The target is a GNAT family N-acetyltransferase from Solirubrobacterales.

Target sequence: MGPARMPLPILTERLALRPYDPDDVAQIHTVLYGDPAAMRLLGGPLDVHGARAAVERYIAQLRREGYSFAPVIERETGLIAGEAGLYPFAGGGPDVELGYALGPAFWGRGYATEAGRALLAEAFGPLGVDRVVAVTREENTGSRHVLAKLGFIPAGRRHAWGFEQLYFVRERRRDDAPAATI

Starting minibinder sequence: GKTMRLVKKIIKLLERLMKRPDAAGLMDFYKFQYRIVKRLSKKKEEDITDDQKRHLKVLFKILKMLEAL

Predicted complex (target, then binder):
Amino acid sequence: MGPARMPLPILTERLALRPYDPDDVAQIHTVLYGDPAAMRLLGGPLDVHGARAAVERYIAQLRREGYSFAPVIERETGLIAGEAGLYPFAGGGPDVELGYALGPAFWGRGYATEAGRALLAEAFGPLGVDRVVAVTREENTGSRHVLAKLGFIPAGRRHAWGFEQLYFVRERRRDDAPAATI
Amino acid sequence: GKTMRLVKKIIKLLERLMKRPDAAGLMDFYKFQYRIVKRLSKKKEEDITDDQKRHLKVLFKILKMLEAL
């Protein structure tokens, strides 16, 4: 039996998360990685080459371990709104982290919370983890609100993704999706 | 008006992009957007919602980036 995998695509009411494709680079760059407002707390905007490197890294991670970041597609328009996913914490694990980043044109619609709920169901179900972690910059009040809505509890600070960040833990609860049967 | 001029620009841009030799990996995306935008071109300017205007603005930026490649 191979390792547990996050089944893709993931469908929600308004969103689809599917594997990244190299043809996504122009969209995700335009909407997210190249946008100064979207990237302000994420190390600043990237050029197209930087966006391509991120997409290639997430494709490779999905192939290697069965979970990764994915484009968040707004189902009504077919546009990539940003990205969200599960990833080895700080690149190496052993914990699984939840991450998300949306382009400014898609803020204020509840999409990060909607994607996050679906991703937690995948983490607790098919991946079978007992907890998920997250980090965000202290000044990122939007992300902190999303994490609170998803049931994450503050648990100090950690260095991750090049910054000192607030660190959060979300334990599996009884009302979460059942763990996958091994 | 302004929105209908953007709609017409987007339609022409999509038609050019779909004819490029490198269109194949994006053809489903282009065709999907073309259907949506053609439907909007049949509306009155005042009937285009703020969400539809947001869609057109984001789509135009994406298509200009694709054209530049």

Every structure here, and every rise or fall in binding, is a computational prediction that no measurement has confirmed.

If we give the binder serine in place of Gln33 and tyrosines in place of His55 and Val58, it is predicted to bind far worse. In the starting design, Gln33 hydrogen-bonds to the backbone of the target's Thr77, His55 rests against the target's Thr77 and Leu79, and Val58 against its Leu79 and Phe106. The candidate cannot be placed reliably on the target. Serine may be too short for that bond and the tyrosines too bulky, but we cannot separate the three effects. The starting design remains the running best.

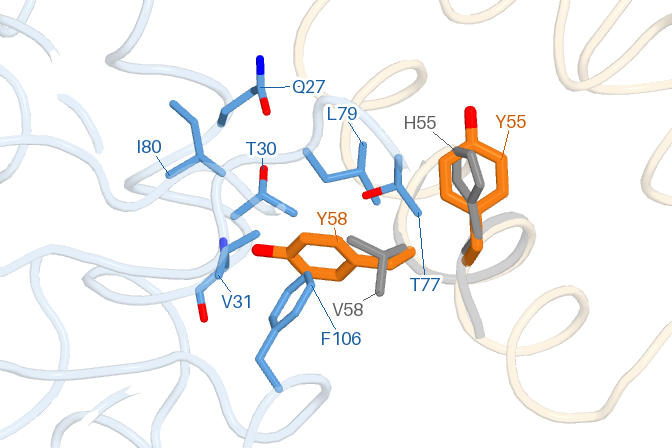
Tyrosines in place of the binder's His55 and Val58, overlaid on the earlier pose near the target's Thr77, Leu79 and Phe106, with old side chains gray, new ones orange and target residues blue. Here and below, any dashes link polar atoms that lie close in one sampled model; only those that persist from model to model count as bonds in the text.

With glutamate in place of the binder's Lys57, we expect the target to be bound far better than by the running best. Neither side chain makes a lasting contact with the target, so the contacts do not explain this. Reversing a charge could alter longer-range electrostatics or the stability of the binder's third helix, though that is conjecture. Glu57 is carried forward.

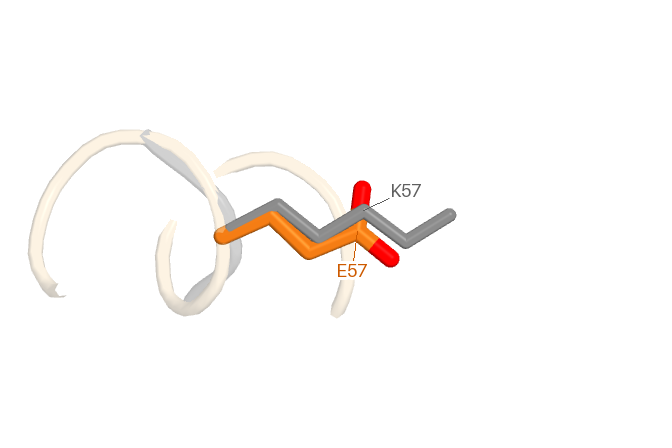
Glutamate in place of the binder's Lys57, with no target residue near enough to be drawn.

The predicted binding call for arginine in place of the binder's Leu59 is a loss. Leucine only brushes the target's Leu79, and arginine only brushes Leu79 and Thr77. The larger changes lie around it. The binder's Ile36, His55 and Ile62 pick up contacts, but its Arg54 loses a salt bridge to the target's Glu74 and its packing against Phe106, while the binder's Val58 comes away from the target's Leu79. A long, charged side chain here seems to unsettle its neighbours, and we keep leucine.

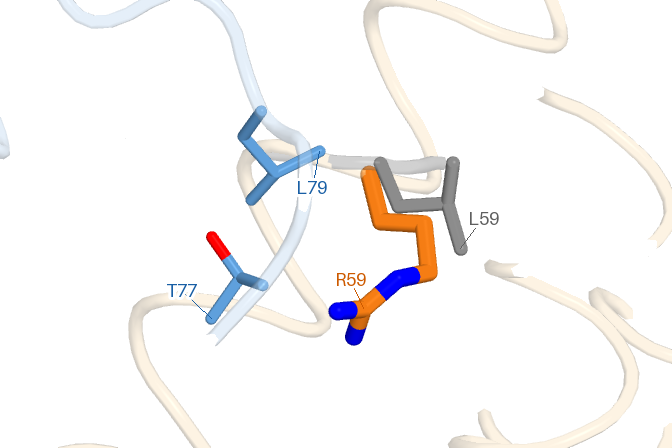
Arginine in place of the binder's Leu59, beside the target's Thr77 and Leu79.

Arginine in place of Phe32 likely makes a better binder than the running best. The phenylalanine lies against the target's loop at Thr77 and Gly78. Arginine keeps the contact with Gly78 and adds a hydrogen bond to the backbone of the target's Arg75. An exposed loop offers carbonyl oxygens that a phenyl ring cannot hydrogen-bond to, so a long donor plausibly suits it better. Arg32 joins the running best.

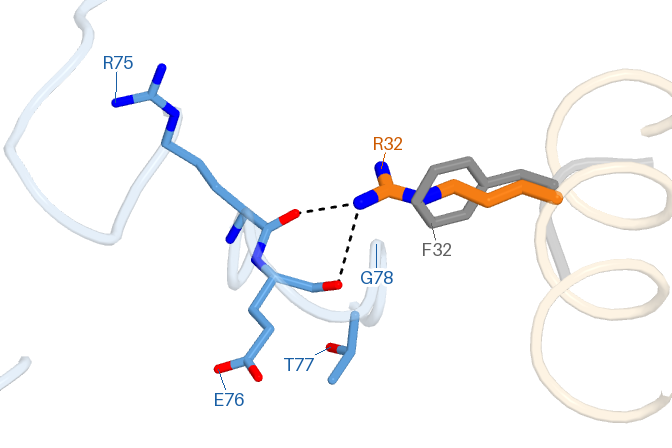
Arginine in place of the binder's Phe32, with the target's Arg75, Glu76, Thr77 and Gly78.

If the binder takes tyrosine in place of Phe29, glutamine in place of Ile36 and asparagine in place of Asp51, modelled binding is far worse. Before, Phe29 sits on the target's Gln27 and Leu79, Ile36 grazes its Thr77, and Asp51 forms a salt bridge with its Arg109. Now the binder adopts a different pose: Tyr29 meets the target's Pro104 and Ala105, Asn51 meets its Val48, and Gln36 has no consistent partner. Neutral asparagine cannot keep the salt bridge, which may contribute, but this candidate isolates none of the substitutions. We leave all three behind.

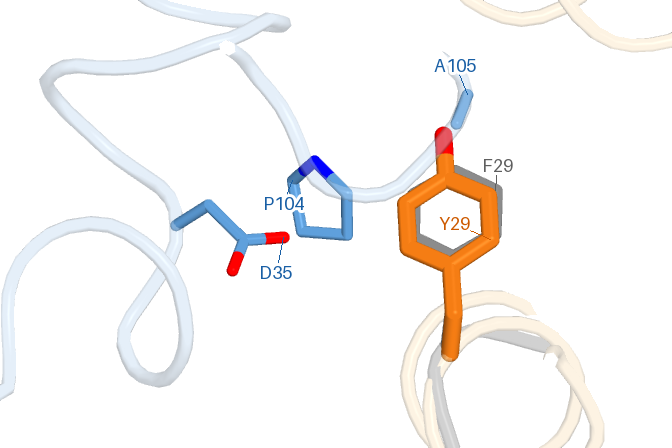
Tyrosine in place of the binder's Phe29, with the old binder overlaid on the new pose near the target's Asp35, Pro104 and Ala105.

Following the introduction of phenylalanine in place of the binder's Val58, methionine in place of Lys61 and valine in place of Leu69, the target is predicted to be bound far worse. Lys61 and Leu69 make only glancing contacts, the first with the target's Thr30 and the second with its Ala26 and Val48. Val58 is more closely engaged, on the target's Leu79 and Phe106. No trustworthy pose emerges, and the running best stands. This is the second aromatic ring at position 58 to accompany such a result, which suggests limited room, although both come with other substitutions.

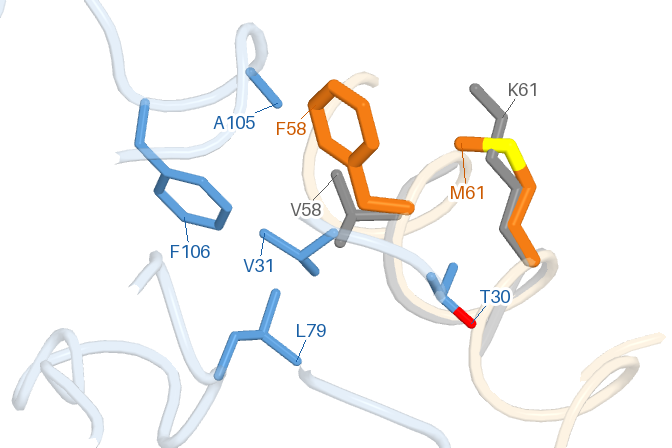
Phenylalanine and methionine in place of the binder's Val58 and Lys61, overlaid on the earlier pose near the target's Thr30, Val31, Leu79 and Phe106.

For aspartate in place of the binder's Gly25, tyrosine in place of Arg32 and leucine in place of Ile36, the computed call is a large loss. The binder settles into another pose. Position 32 gives up the target's Arg75 and Gly78, and the tyrosine instead bonds to the backbone of its Gly34 and leans on Pro36. Binder positions 25 and 36 lose their faint contacts with the target's Asp23 and Thr77. Removing the arginine could matter, as could putting an acid near Asp23. None of this is kept.

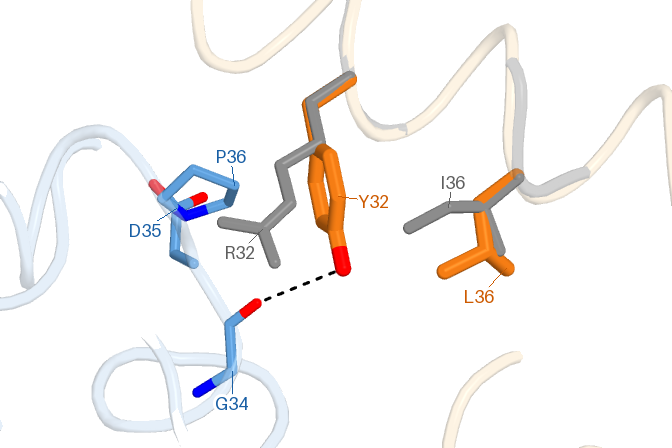
Tyrosine and leucine in place of the binder's Arg32 and Ile36, with the old binder overlaid on the new pose near the target's Gly34, Asp35 and Pro36.

Lysine in place of Arg32 gives a binder that is likely on par with the running best. Just like arginine, it hydrogen-bonds to the backbone of the target's Arg75 and lies against Gly78. We can infer that the loop accepts a long, positively charged donor of either kind. With nothing gained, arginine stays.

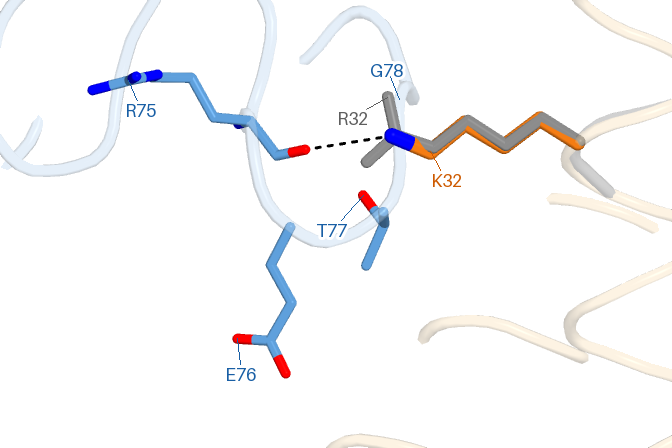
Lysine in place of the binder's Arg32, with the target's loop from Arg75 to Gly78.

If we put histidine in place of Phe29, the binder is expected to bind far worse. Phenylalanine covers the target's Gln27 and Leu79, whereas with histidine there is no dependable pose. Because this is a single substitution, we can pin the loss on position 29. A smaller, more polar ring is probably a poor partner for the leucine, and Phe29 stays.

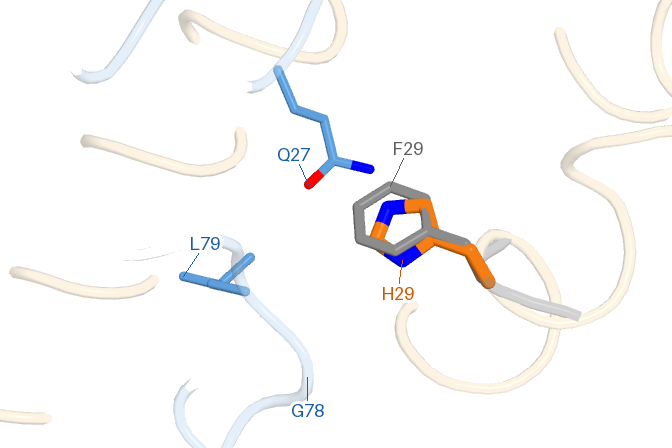
Histidine in place of the binder's Phe29, overlaid on the earlier pose near the target's Gln27, Gly78 and Leu79.

With glutamate in place of the binder's Gln52, threonine in place of Met65 and methionine in place of Leu69, the target is predicted to be bound better than by the running best. Met65 rests on the target's Ala26 and Val48. Threonine lets go of Val48, keeps Ala26 and adds a hydrogen bond to the target's Thr30. The binder's Met69 settles against Ala26, which leucine only skims, and position 52 has no stable target contact either way. The new bond and the closer packing are both plausible contributors, but no one substitution can take the credit. All three go forward.

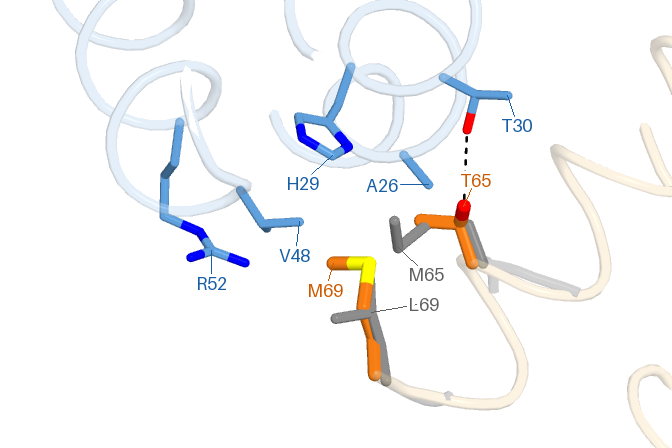
Threonine and methionine in place of the binder's Met65 and Leu69, with the target's Ala26, His29, Thr30, Val48 and Arg52.

The modelled call for tyrosine in place of the binder's Phe29, this time alone, is a loss. The ring still meets the target's Gln27 but no longer packs against Leu79. Tyrosine differs only by a hydroxyl, and it costs less than histidine does. Together the two suggest that this spot prefers a wholly nonpolar ring, so we keep phenylalanine.

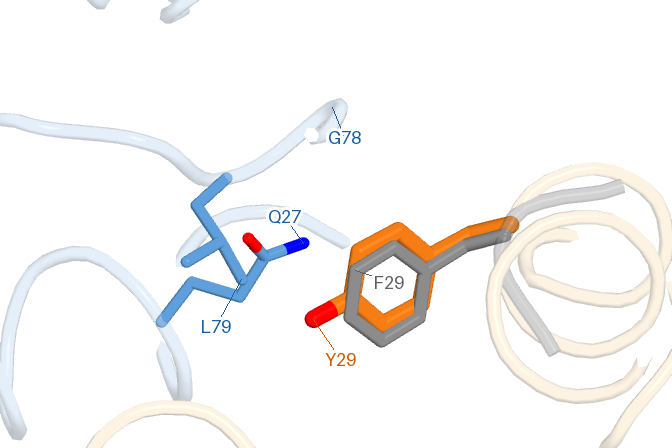
Tyrosine in place of the binder's Phe29, beside the target's Gln27, Gly78 and Leu79.

Isoleucine in place of Gly25, tyrosine in place of Leu26 and histidine in place of Arg32 likely make a poorer binder than the running best. The first two trade roles at the target's Asp23, with Ile25 now packing against it and Tyr26 hardly reaching it. Arg32, which in the running best now bonds to the backbone of both Arg75 and Glu76 of the target, gives way to a histidine that merely grazes Thr77 and Gly78. Those missing bonds are a reasonable suspect, though not an isolated one. The running best is unchanged.

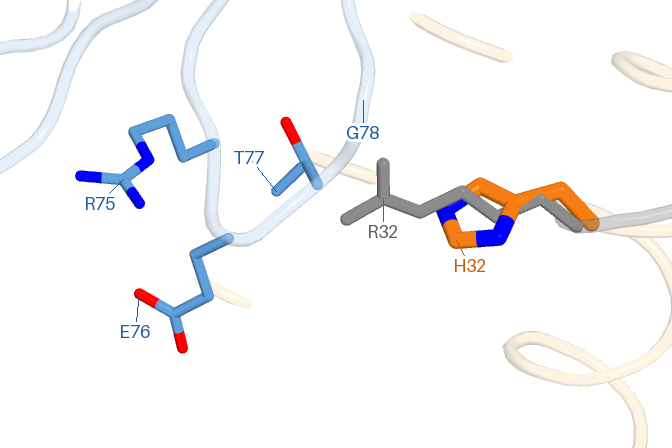
Histidine in place of the binder's Arg32, with the target's Arg75, Glu76, Thr77 and Gly78.

If the binder carries methionine in place of Leu26, valine in place of Arg32 and lysine in place of Leu59, its predicted binding is far worse. Met26 keeps the contact with the target's Asp23, and Lys59 stays at the fringe of its Leu79. Valine has no side-chain donor for the loop backbone and only skims the target's Thr77. Although the binder's Ile36 and His55 gain contacts, its Arg54 loses the target's Glu74, Phe106 and Arg109. We saw a similar disturbance with arginine at position 59, so the damage may come from both 32 and 59. We set this candidate aside.

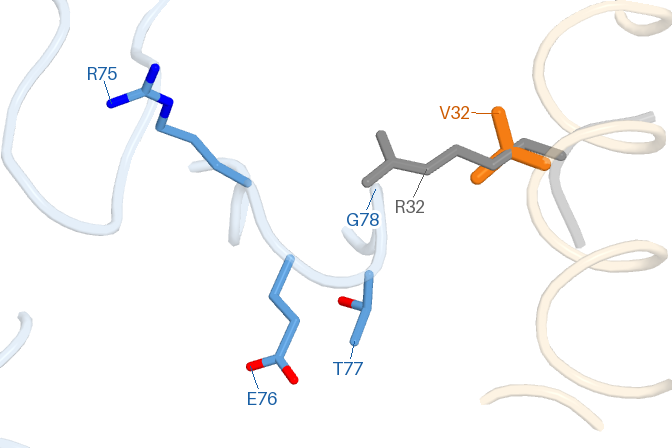
Valine in place of the binder's Arg32, beside the target's loop from Arg75 to Gly78.

Following histidine in place of the binder's Phe29, alanine in place of Arg32 and tyrosine in place of Arg54, we expect the target to be bound far worse. The candidate has no reliable pose and is dropped. It alters the ring on the target's Gln27 and Leu79, removes the donor to its Arg75 and Glu76 backbone, and takes away the charge that pairs with its Glu74. Histidine at position 29 causes a large loss by itself, so we learn little about the other two.

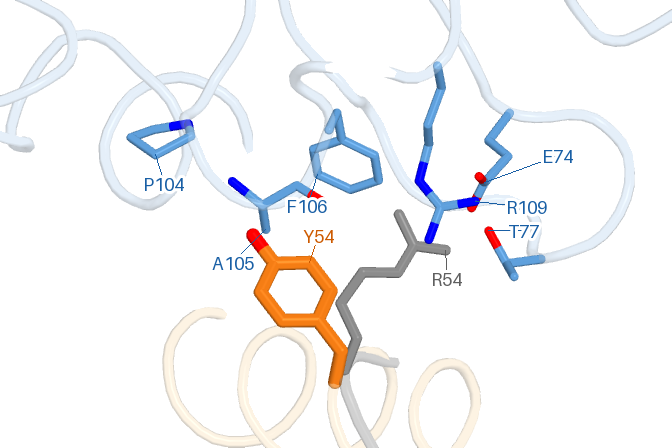
Tyrosine in place of the binder's Arg54, overlaid on the earlier pose near the target's Glu74, Ala105, Phe106 and Arg109.

The predicted call for arginine in place of the binder's Ile62 is a large loss. Isoleucine nestles against Gln27 and Thr30 on a target helix, and with arginine the binder cannot be positioned with any confidence. Those target residues are polar, but they also present carbon surface for a compact hydrophobic side chain. Arginine probably brings too much length and a charge that is costly to bury. Ile62 stays.

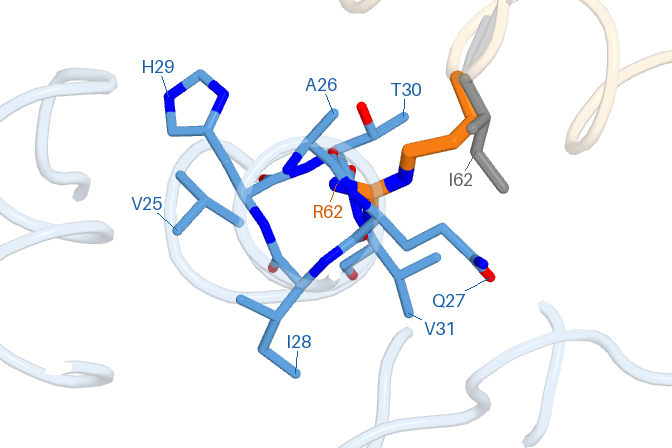
Arginine in place of the binder's Ile62, overlaid on the earlier pose beside the target's Ala26, Gln27, Thr30 and Val31.

Asparagine in place of Arg54 is likely to give a poorer binder than the running best. Arginine does several jobs on the target: a salt bridge to Glu74, a hydrogen bond to the backbone of Ala105, and packing against Ala105, Phe106 and Arg109. Asparagine retains only the backbone bond, while the binder's Ile36 gains a contact with the target's Thr77. The substitution also removes a positive charge close to the target's Arg109, but that relief apparently does not repay the lost reach and salt bridge. We keep arginine.

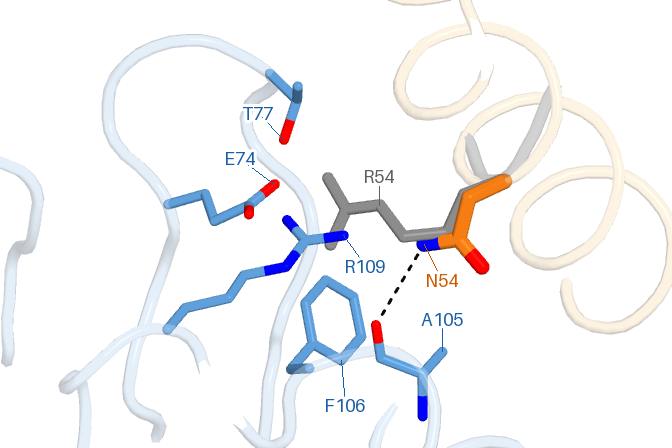
Asparagine in place of the binder's Arg54, with the target's Glu74, Ala105, Phe106 and Arg109.

If we place tyrosine at the binder's Arg32, asparagine at Ile36 and tryptophan at Ile62, it is predicted to bind far worse. No convincing pose is found. The substitutions remove the arginine that bonds to the target's loop, change a light contact with its Thr77, and put a very large ring where isoleucine meets its Gln27 and Thr30. Crowding at position 62 would fit what we saw with arginine there, but the causes are entangled. The running best holds.

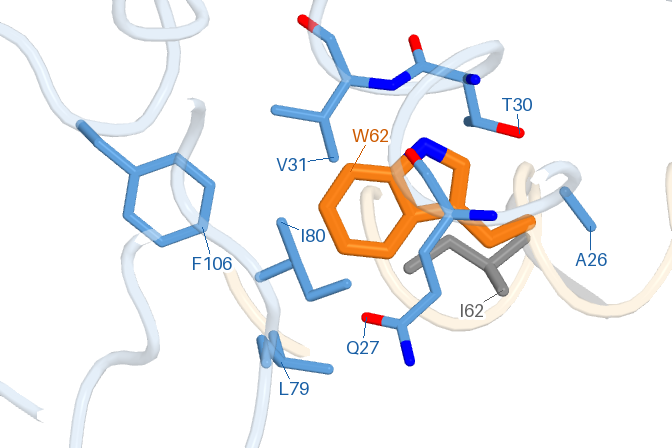
Tryptophan in place of the binder's Ile62, overlaid on the earlier pose near the target's Gln27, Thr30, Val31 and Leu79.

With glutamate in place of the binder's Gln33, phenylalanine in place of Arg54 and valine in place of Ile62, the target is expected to be bound far worse than by the running best. Again the pose is too uncertain to read. Glutamate lacks the amide with which Gln33 can donate to the target's Thr77 backbone, phenylalanine cannot pair with its Glu74, and valine offers less surface to its Gln27 and Thr30. Any of these could contribute, and none is adopted.

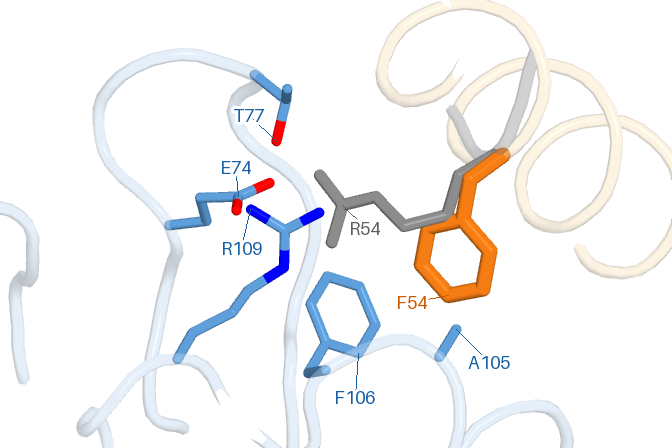
Phenylalanine in place of the binder's Arg54, overlaid on the earlier pose near the target's Glu74, Ala105, Phe106 and Arg109.

The best design overall is therefore the tenth candidate, which carries Arg32, Glu52, Glu57, Thr65 and Met69. It is predicted to bind far better than the starting design, and its interface is modelled with confidence.

Final sequence: GKTMRLVKKIIKLLERLMKRPDAAGLMDFYKRQYRIVKRLSKKKEEDITDDEKRHLEVLFKILKTLEAM

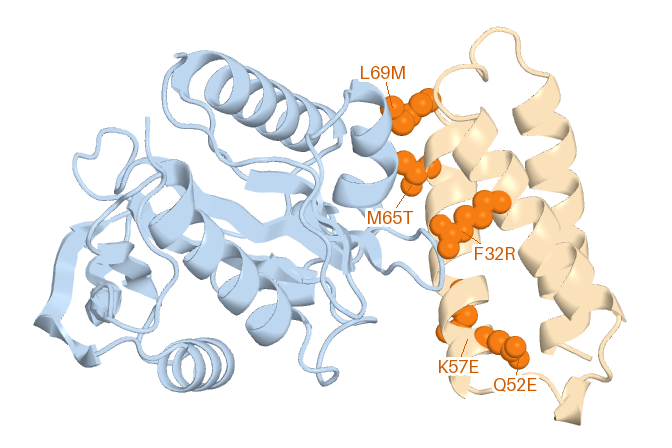
The whole final complex, with the target pale blue, the binder pale orange and the side chains that differ from the start as orange spheres.

So what does this target want from a binder? The predictions favor a nonpolar centre, with the binder's Phe29 on the target's Gln27 and Leu79, and a compact Ile62 on its Gln27 and Thr30. Beside them, the binder's His55 and Val58 cover the target's Thr77, Leu79 and Phe106, though neither is tested alone.

Around that centre, the predictions favor polar side chains with enough reach: arginine or lysine at binder position 32 for the target's loop backbone at Arg75, and arginine at 54 for the target's Glu74. The binder's Gln33 bond to Thr77 and Asp51 salt bridge to Arg109 persist in the best design, and are changed only alongside other substitutions. Thr65 and Met69, next to the target's Ala26, are favored as a set with Glu52. Glu57 brings a large predicted gain that no contact explains.

The predictions argue against polar rings at binder position 29, a long positive side chain at 59 or 62, and a short neutral one at 54. More tentatively, since the evidence comes from combined substitutions, they disfavor bulky rings at 58 and 62, and giving up the long, charged donor at 32.